# Exploring a nanobody interface with a plasmid maintenance system killer protein

The target was a plasmid maintenance system killer protein from Lactobacillales, with this sequence: MEYFGETVKLTKVLNDARLRVKKFGSDHSKRIGQRLSEFESASTLDDISRLPPARLHPLHGNYDNHFAVDVGPNWRMIIEGYDRFDELTTKPADAVTIVIVKIEDYH

The starting binder was a 117-residue nanobody (VHH): QLQLVESGGGLVQAGGSMRLSCAASGFIADYAMGWHRQAPGKQRELVAKILNRIPRYDDSVKGRFTISRDNTKNTVYLQMNSLKVEDTAVYYCAAESLRVDDDSEYWGQGTQVTVSS

In silico complex, binder last:
Amino acid sequence: MEYFGETVKLTKVLNDARLRVKKFGSDHSKRIGQRLSEFESASTLDDISRLPPARLHPLHGNYDNHFAVDVGPNWRMIIEGYDRFDELTTKPADAVTIVIVKIEDYH
Amino acid sequence: QLQLVESGGGLVQAGGSMRLSCAASGFIADYAMGWHRQAPGKQRELVAKILNRIPRYDDSVKGRFTISRDNTKNTVYLQMNSLKVEDTAVYYCAAESLRVDDDSEYWGQGTQVTVSS
């Protein structure tokens, strides 16, 4: 799958391990890198594991129509999936492009 | 060095439509493209952006404006529908490099959009 950040700054951070380490530290940077490699290798979001370590799951409330994956204890990557027509989808099997909205400590 | 030239601005009545174009002097595929606007006495504000294929809009224009890009023509468009007097501003095309080793940002000279009641 293709992926990019919601902003230019986040996209650059995602594409450069040195910037990831500077922003998130070495442990989180390594786990973020693993998730990004999994996205790159996957054909759709449905190929991403619902089990640890990735633990893909839908979000609700303020992040309705979003998913998360884990990038460490108490840390997550919040994403949107887009279909082959570049339209937002909540069906993982239809999602072929990933927009990373935020990486956060959620505790 | 990327040069950006806006066109398509002018005078339009409220409720009308207008399409802005931004012609780039080079390949735009590695750039996030956007439209900003500045009304008299106000700060420049983001109207719409498109990093790759997925657009984002300011809430004030969502549902009325559509950004698009044609990388083969190195051109970015802003389709503006249901125009309001408060949309009156100078509209600027902007490009920001997506390359990690490049912090370049380029701006057009702007095109005036005036919406009359």

Residues are numbered sequentially along each chain, without an antibody numbering scheme. All structures and binding outcomes here were computed, not measured.

The site had an acidic region, where the target's E2, E6, E80 and D86 lay on strands and loops along with the aromatic F4 and Y82. The nanobody's CDR2 loop covered this region, while CDR3 met a helix bearing the target's V8 and K12. Each mutant made one replacement in the working design, meaning the best design found up to that point.

## R56D

With R56D in CDR2, the binder's predicted engagement with the target was impaired. The arginine had formed salt bridges with the target's E6 and E80 and a hydrogen bond to its Y82, whereas aspartate found no lasting contact. A long, positive side chain had given way to a short, negative one, which probably turned attraction to the two glutamates into repulsion. R56 stayed.

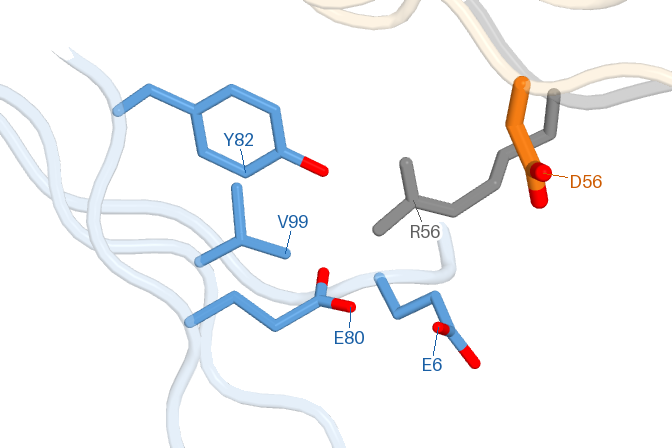
R56D with target residues E6, E80, Y82 and V99, showing the old side chain in gray, the new one in orange and the target's residues in blue. Each close-up shows one of several predicted models, with close polar atoms joined by dashes; the text follows the consensus of the predictions, so the two can differ.

## R99S

The computed effect of R99S in CDR3 was negligible. Arginine and serine both only grazed the target's K12, so there seemed little to lose. Elsewhere, binder L51 picked up contact with target V8, and binder K49 lost its hydrogen bond to the backbone of target E6. The replacement was not carried forward.

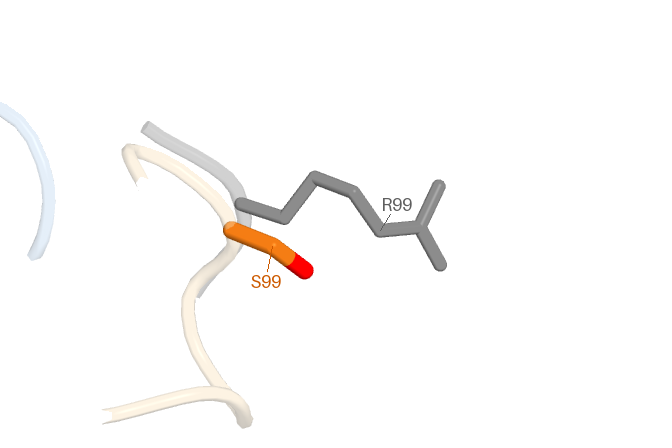
R99S, with no target residue near enough to be drawn.

## E96M

Predicted binding held with E96M in CDR3. Glutamate had rested against the target's V8, and methionine did the same. A greasier side chain might seem a better partner for valine, but it found no new contact, and the working design kept E96.

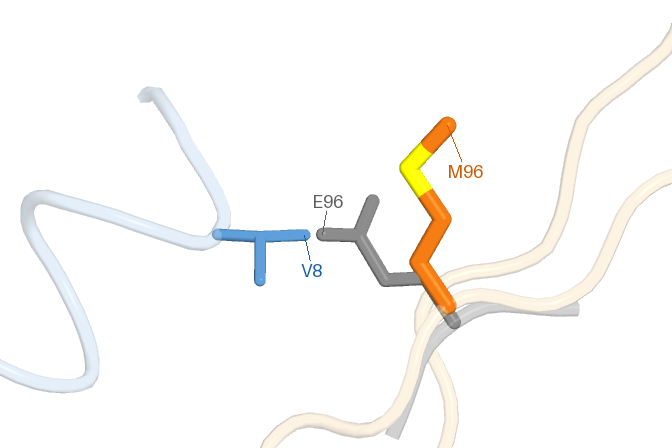
E96M beside the target's V8.

## L51D

Modelled affinity was compromised by L51D in CDR2. Leucine had nestled against the target's F4 and T7, while aspartate only skimmed the stretch from G5 to V8. Binder N52 also lost its hydrogen bond to target E2, and binder V100 left target N15, although binder R99 gained a backbone hydrogen bond to target K12. A carboxylate was probably a poor substitute for leucine beside an aromatic ring in acidic surroundings. L51 stayed.

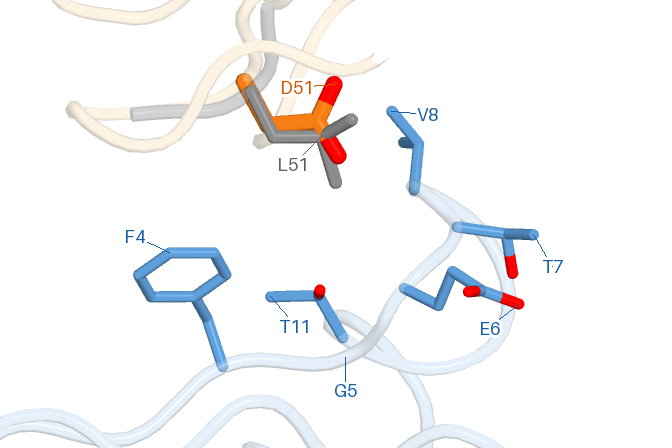
L51D among the target's F4, G5, E6, T7, V8 and T11.

## N52W

Relative to the working design, N52W in CDR2 made the predicted interaction neither stronger nor weaker. Tryptophan lay against the target's F4, as asparagine had, but gave up the hydrogen bond to target E2. Binder I54 also lost touch with F4. The large ring may have made up for these losses, but it brought no net benefit and was set aside.

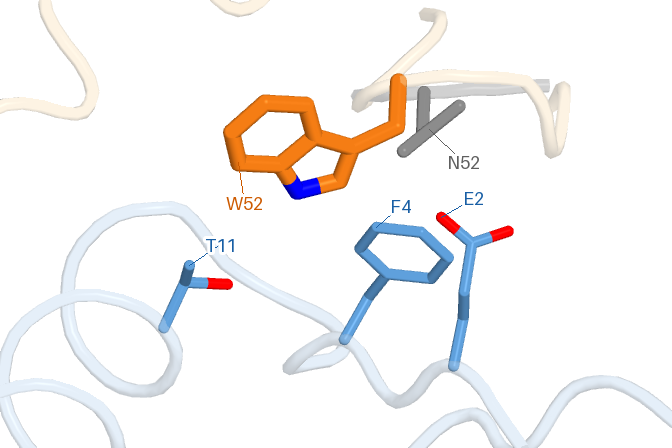
N52W with the target's E2, F4 and T11.

## A32E

The A32E mutant, altered in CDR1, was predicted to bind more tightly than the working design. Alanine had scarcely reached the target's V8, and the longer glutamate settled against it. Binder L51 also gained contact with V8, and binder L98 with target T11. In exchange, binder K49 lost its hydrogen bond to the target's E6 backbone, and binder V100 lost contact with target N15.

No salt bridge appeared, so the benefit plausibly came from a closer fit around the helix. This mutant became the working design.

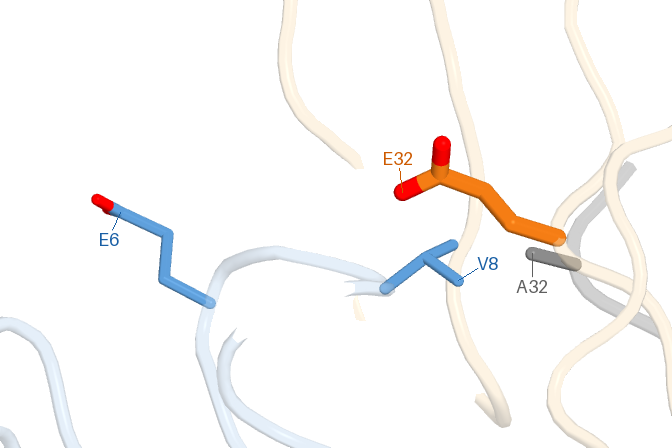
A32E near the target's E6 and V8.

## L51I

When the binder took on L51I, its expected engagement with the target was preserved. Leucine now touched the target's F4, T7 and V8, and isoleucine kept the first two. A hydrophobic side chain of the same size apparently served about as well despite its different branching. The working design retained leucine.

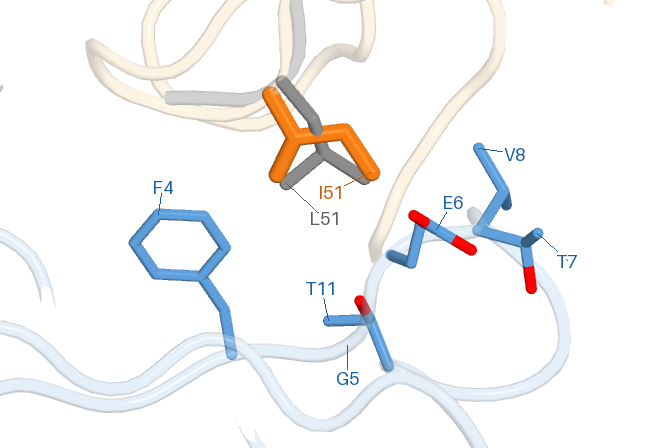
L51I with the target's F4, T7, V8 and neighbouring residues.

## L51Q

The effect of L51Q was to leave modelled binding comparable to that of the working design. Glutamine gave up leucine's contacts with the target's T7 and V8 but stayed against F4. It also leaned on target T11 and formed hydrogen bonds to that residue and to the backbone of target G5. Binder K49 regained its bond to the target's E6 backbone.

This position could therefore accept a polar side chain, perhaps because new hydrogen bonds paid for the lost hydrophobic contact. With no clear gain, L51 stayed.

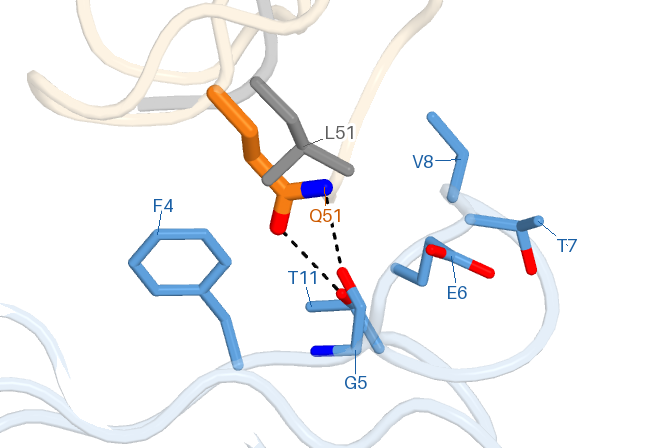
L51Q with target residues including F4, G5 and T11.

## K49D

Predicted binding worsened sharply with K49D in CDR2. In the working design, lysine only brushed the target's E6 and T7, and aspartate made no stable contact. Further away, binder L98 lost its hold on target T11, and binder V100 on target K12.

Such light direct contact hardly explained so large a drop. One possibility is that reversing the charge near target E6 introduced repulsion and unsettled the wider interface, since charges act on each other without touching. K49 was kept.

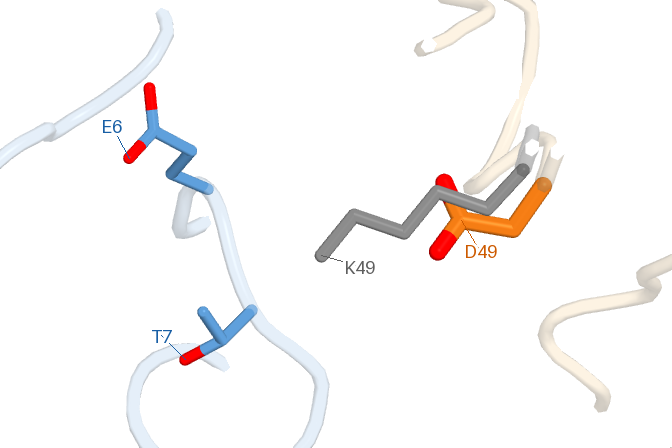
K49D near the target's E6 and T7.

## S97I

Computed affinity fell with S97I in CDR3. Both residues made a backbone hydrogen bond to the target's K12, and the only contact lost was between binder L51 and target V8. That contact had also disappeared in L51I without a penalty, so the contacts left this result unexplained. A bulky, branched residue may have suited the loop's shape less well. Serine remained.

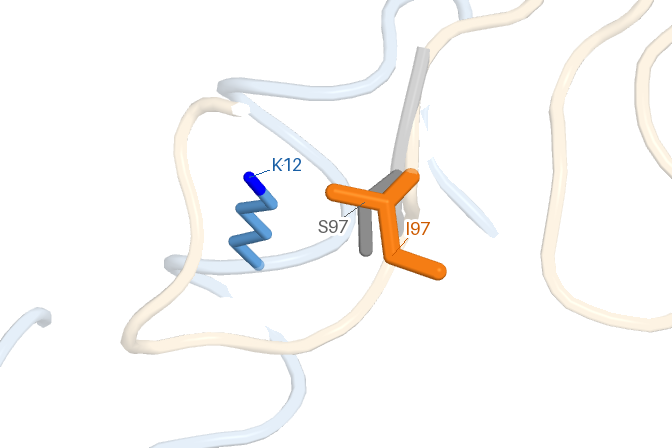
S97I beside the target's K12.

## L51S

Compared with the working design, L51S made the modelled interaction far weaker. Serine still met the target's F4 but lost T7 and V8. Unlike glutamine, it added no hydrogen bonds in return, and it was probably too small to fill the space that leucine left. The mutant was dropped.

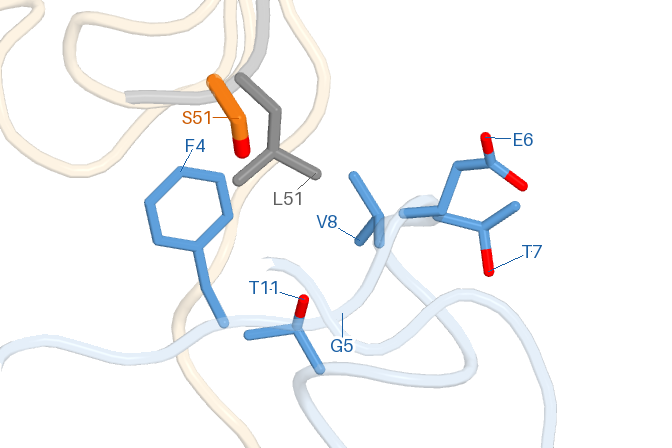
L51S with the target's F4, T7, V8 and nearby residues.

## R53K

The R53K mutant, altered in CDR2, was expected to bind about as tightly as the working design. Lysine reproduced arginine's salt bridges with the target's E2 and D86, its close contact with D86 and its hydrogen bond to target T97, and it also rested against T97. Either long, positive side chain seemed able to serve this acidic patch. Arginine stayed in place.

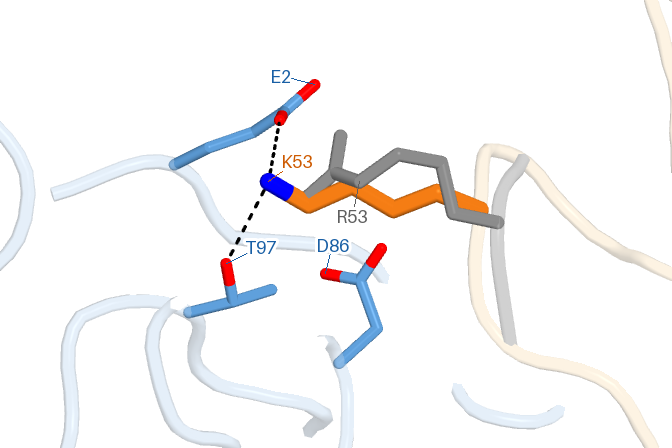
R53K with the target's E2, D86 and T97.

## N52K

Once the binder took on N52K, its predicted engagement with the target was enhanced. Lysine kept the contact with the target's F4 and lost asparagine's hydrogen bond to target E2, so direct contacts did not account for the gain.

Tryptophan had made the same trade in an earlier design without benefit. That comparison suggested a role for lysine's positive charge, which could attract the acidic surface even without a fixed salt bridge. N52K joined A32E in the working design.

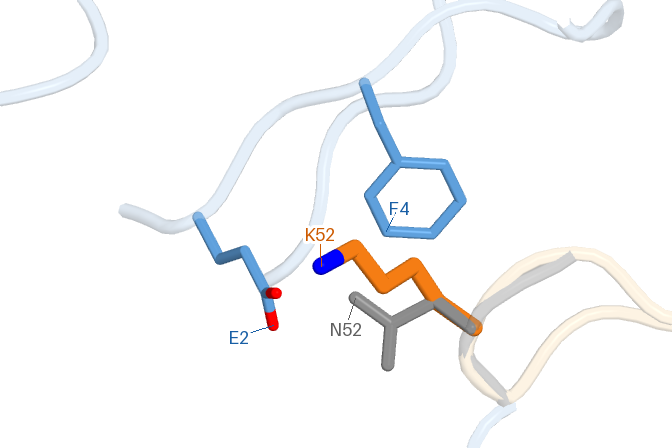
N52K beside the target's E2 and F4.

## L51Y

The effect of L51Y was a large reduction in predicted binding. Tyrosine kept leucine's contacts with the target's F4, T7 and V8 and added T11. Binder E32 also reached target T7, and binder E96 reached target K9. However, binder V100 came away from the target's K12 and D16.

The ring may have been too bulky for this spot, shifting the binder at the expense of CDR3. Extra contacts did not amount to a better fit, and leucine was retained.

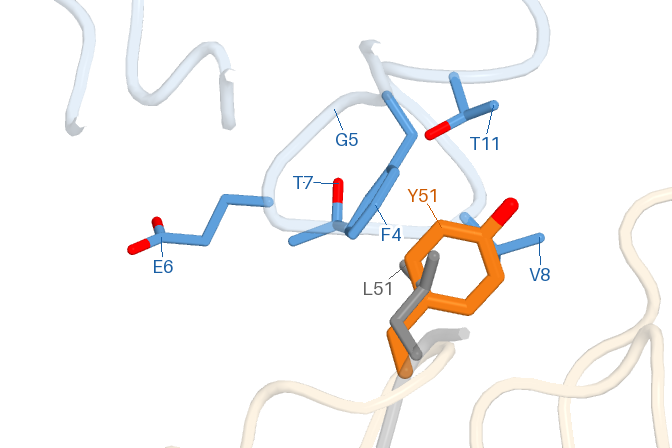
L51Y among target residues including F4, T7, V8 and T11.

## L51I alongside K52

Modelled binding held when L51I was tried in the design that now carried K52. As before, isoleucine kept the target's F4 and T7 and let go of V8. Binder I54 gained contact with target V99, while binder V100 traded target L19 for N15. These shifts appeared to balance out, and the working design was unchanged.

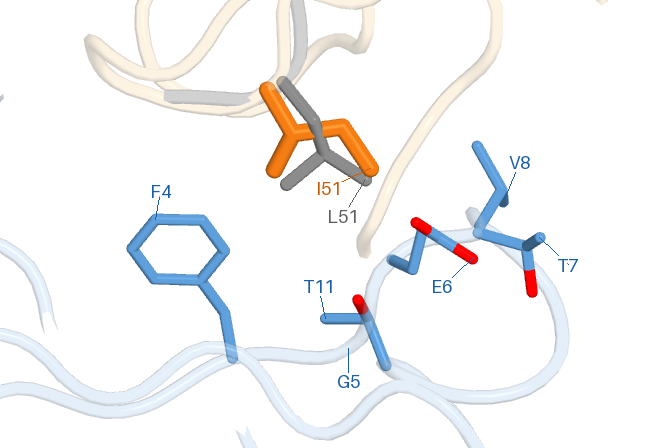
L51I with the target's F4, G5, E6, T7, V8 and T11.

## R53L

Predicted affinity was severely compromised by R53L. Leucine still lay against the target's D86, but it could form neither the salt bridges to E2 and D86 nor the hydrogen bond to target T97. Binder R56 also lost its hydrogen bond to target Y82, and the binder's L51 and V100 parted from the target's V8 and L19, respectively. Set beside the tolerated lysine, this pointed to a need for positive charge. R53 stayed.

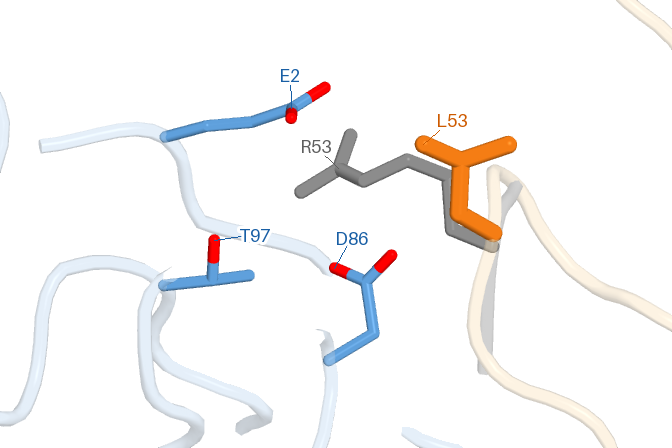
R53L with the target's E2, D86 and T97.

## R53Y

Relative to the working design, R53Y made the computed interaction much weaker. Tyrosine rested on the target's D86, but despite its hydroxyl group it replaced none of arginine's polar bonds to the target's E2, D86 and T97. No contacts were lost elsewhere, which strengthened the inference that these local bonds mattered in themselves. Arginine was again retained.

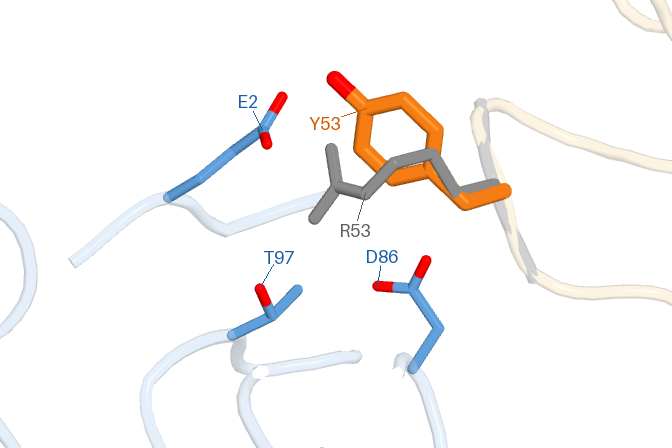
R53Y near the target's E2, D86 and T97.

## R99S alongside E32 and K52

In this newer background, the R99S mutant was predicted to bind about as tightly as the working design. Arginine had only glanced off the target's K12, while serine made a backbone hydrogen bond to it. That bond brought no evident advantage, perhaps because other CDR3 residues already held K12. The replacement was not adopted.

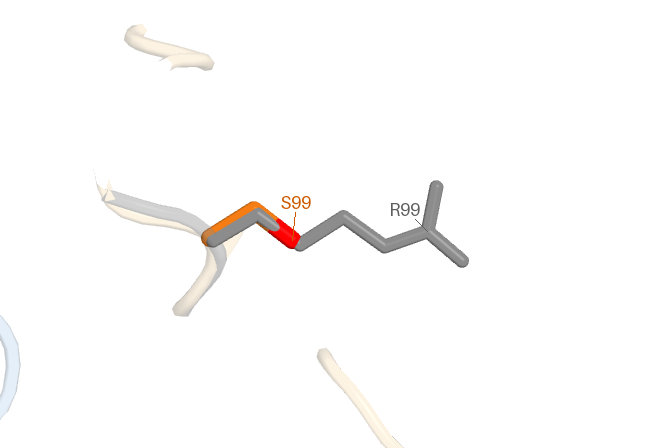
R99S, shown without target residues because none lay close enough.

## The design with A32E and N52K

The best design overall carried A32E and N52K, and its predicted binding was far better than that of the starting nanobody. Its interface was modelled with confidence, although whether it really binds is unknown.

Its sequence was: QLQLVESGGGLVQAGGSMRLSCAASGFIADYEMGWHRQAPGKQRELVAKILKRIPRYDDSVKGRFTISRDNTKNTVYLQMNSLKVEDTAVYYCAAESLRVDDDSEYWGQGTQVTVSS

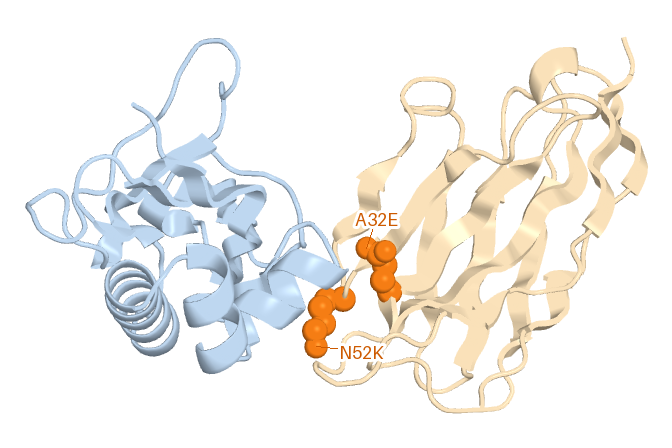
The whole final complex, with the target in pale blue, the binder in pale orange and the side chains changed by A32E and N52K as orange spheres.

## What this target wants from a binder

The predictions favored a positively charged CDR2 facing the acidic region. Binder position 53 needed arginine or lysine to pair with the target's E2 and D86, and binder R56 bridged the target's E6 and E80. Lysine was the best residue tried at binder position 52 and was far preferable to aspartate at 49, although it formed no salt bridge at either.

Around the target's F4, T7 and V8, the models favored a snug fit. Binder position 51 suited a medium-sized, uncharged side chain, with leucine, isoleucine and glutamine faring alike. At binder position 32, glutamate reached target V8 and did better than alanine, so acidic residues were not unwelcome everywhere.

In CDR3, serine was preferred to isoleucine at 97, while methionine at 96 and serine at 99 made little difference. The binder's L98 and V100 supplied further packing, its D102 and D103 held target K12, and I54 in CDR2 lay against the target's F4, Y82 and D86. These residues were never varied, so their preferences remained untested.

The replacements to avoid, according to the predictions, were aspartate at binder positions 49, 51 or 56, an uncharged residue such as leucine or tyrosine at 53, and a side chain as small as serine or as large as tyrosine at 51.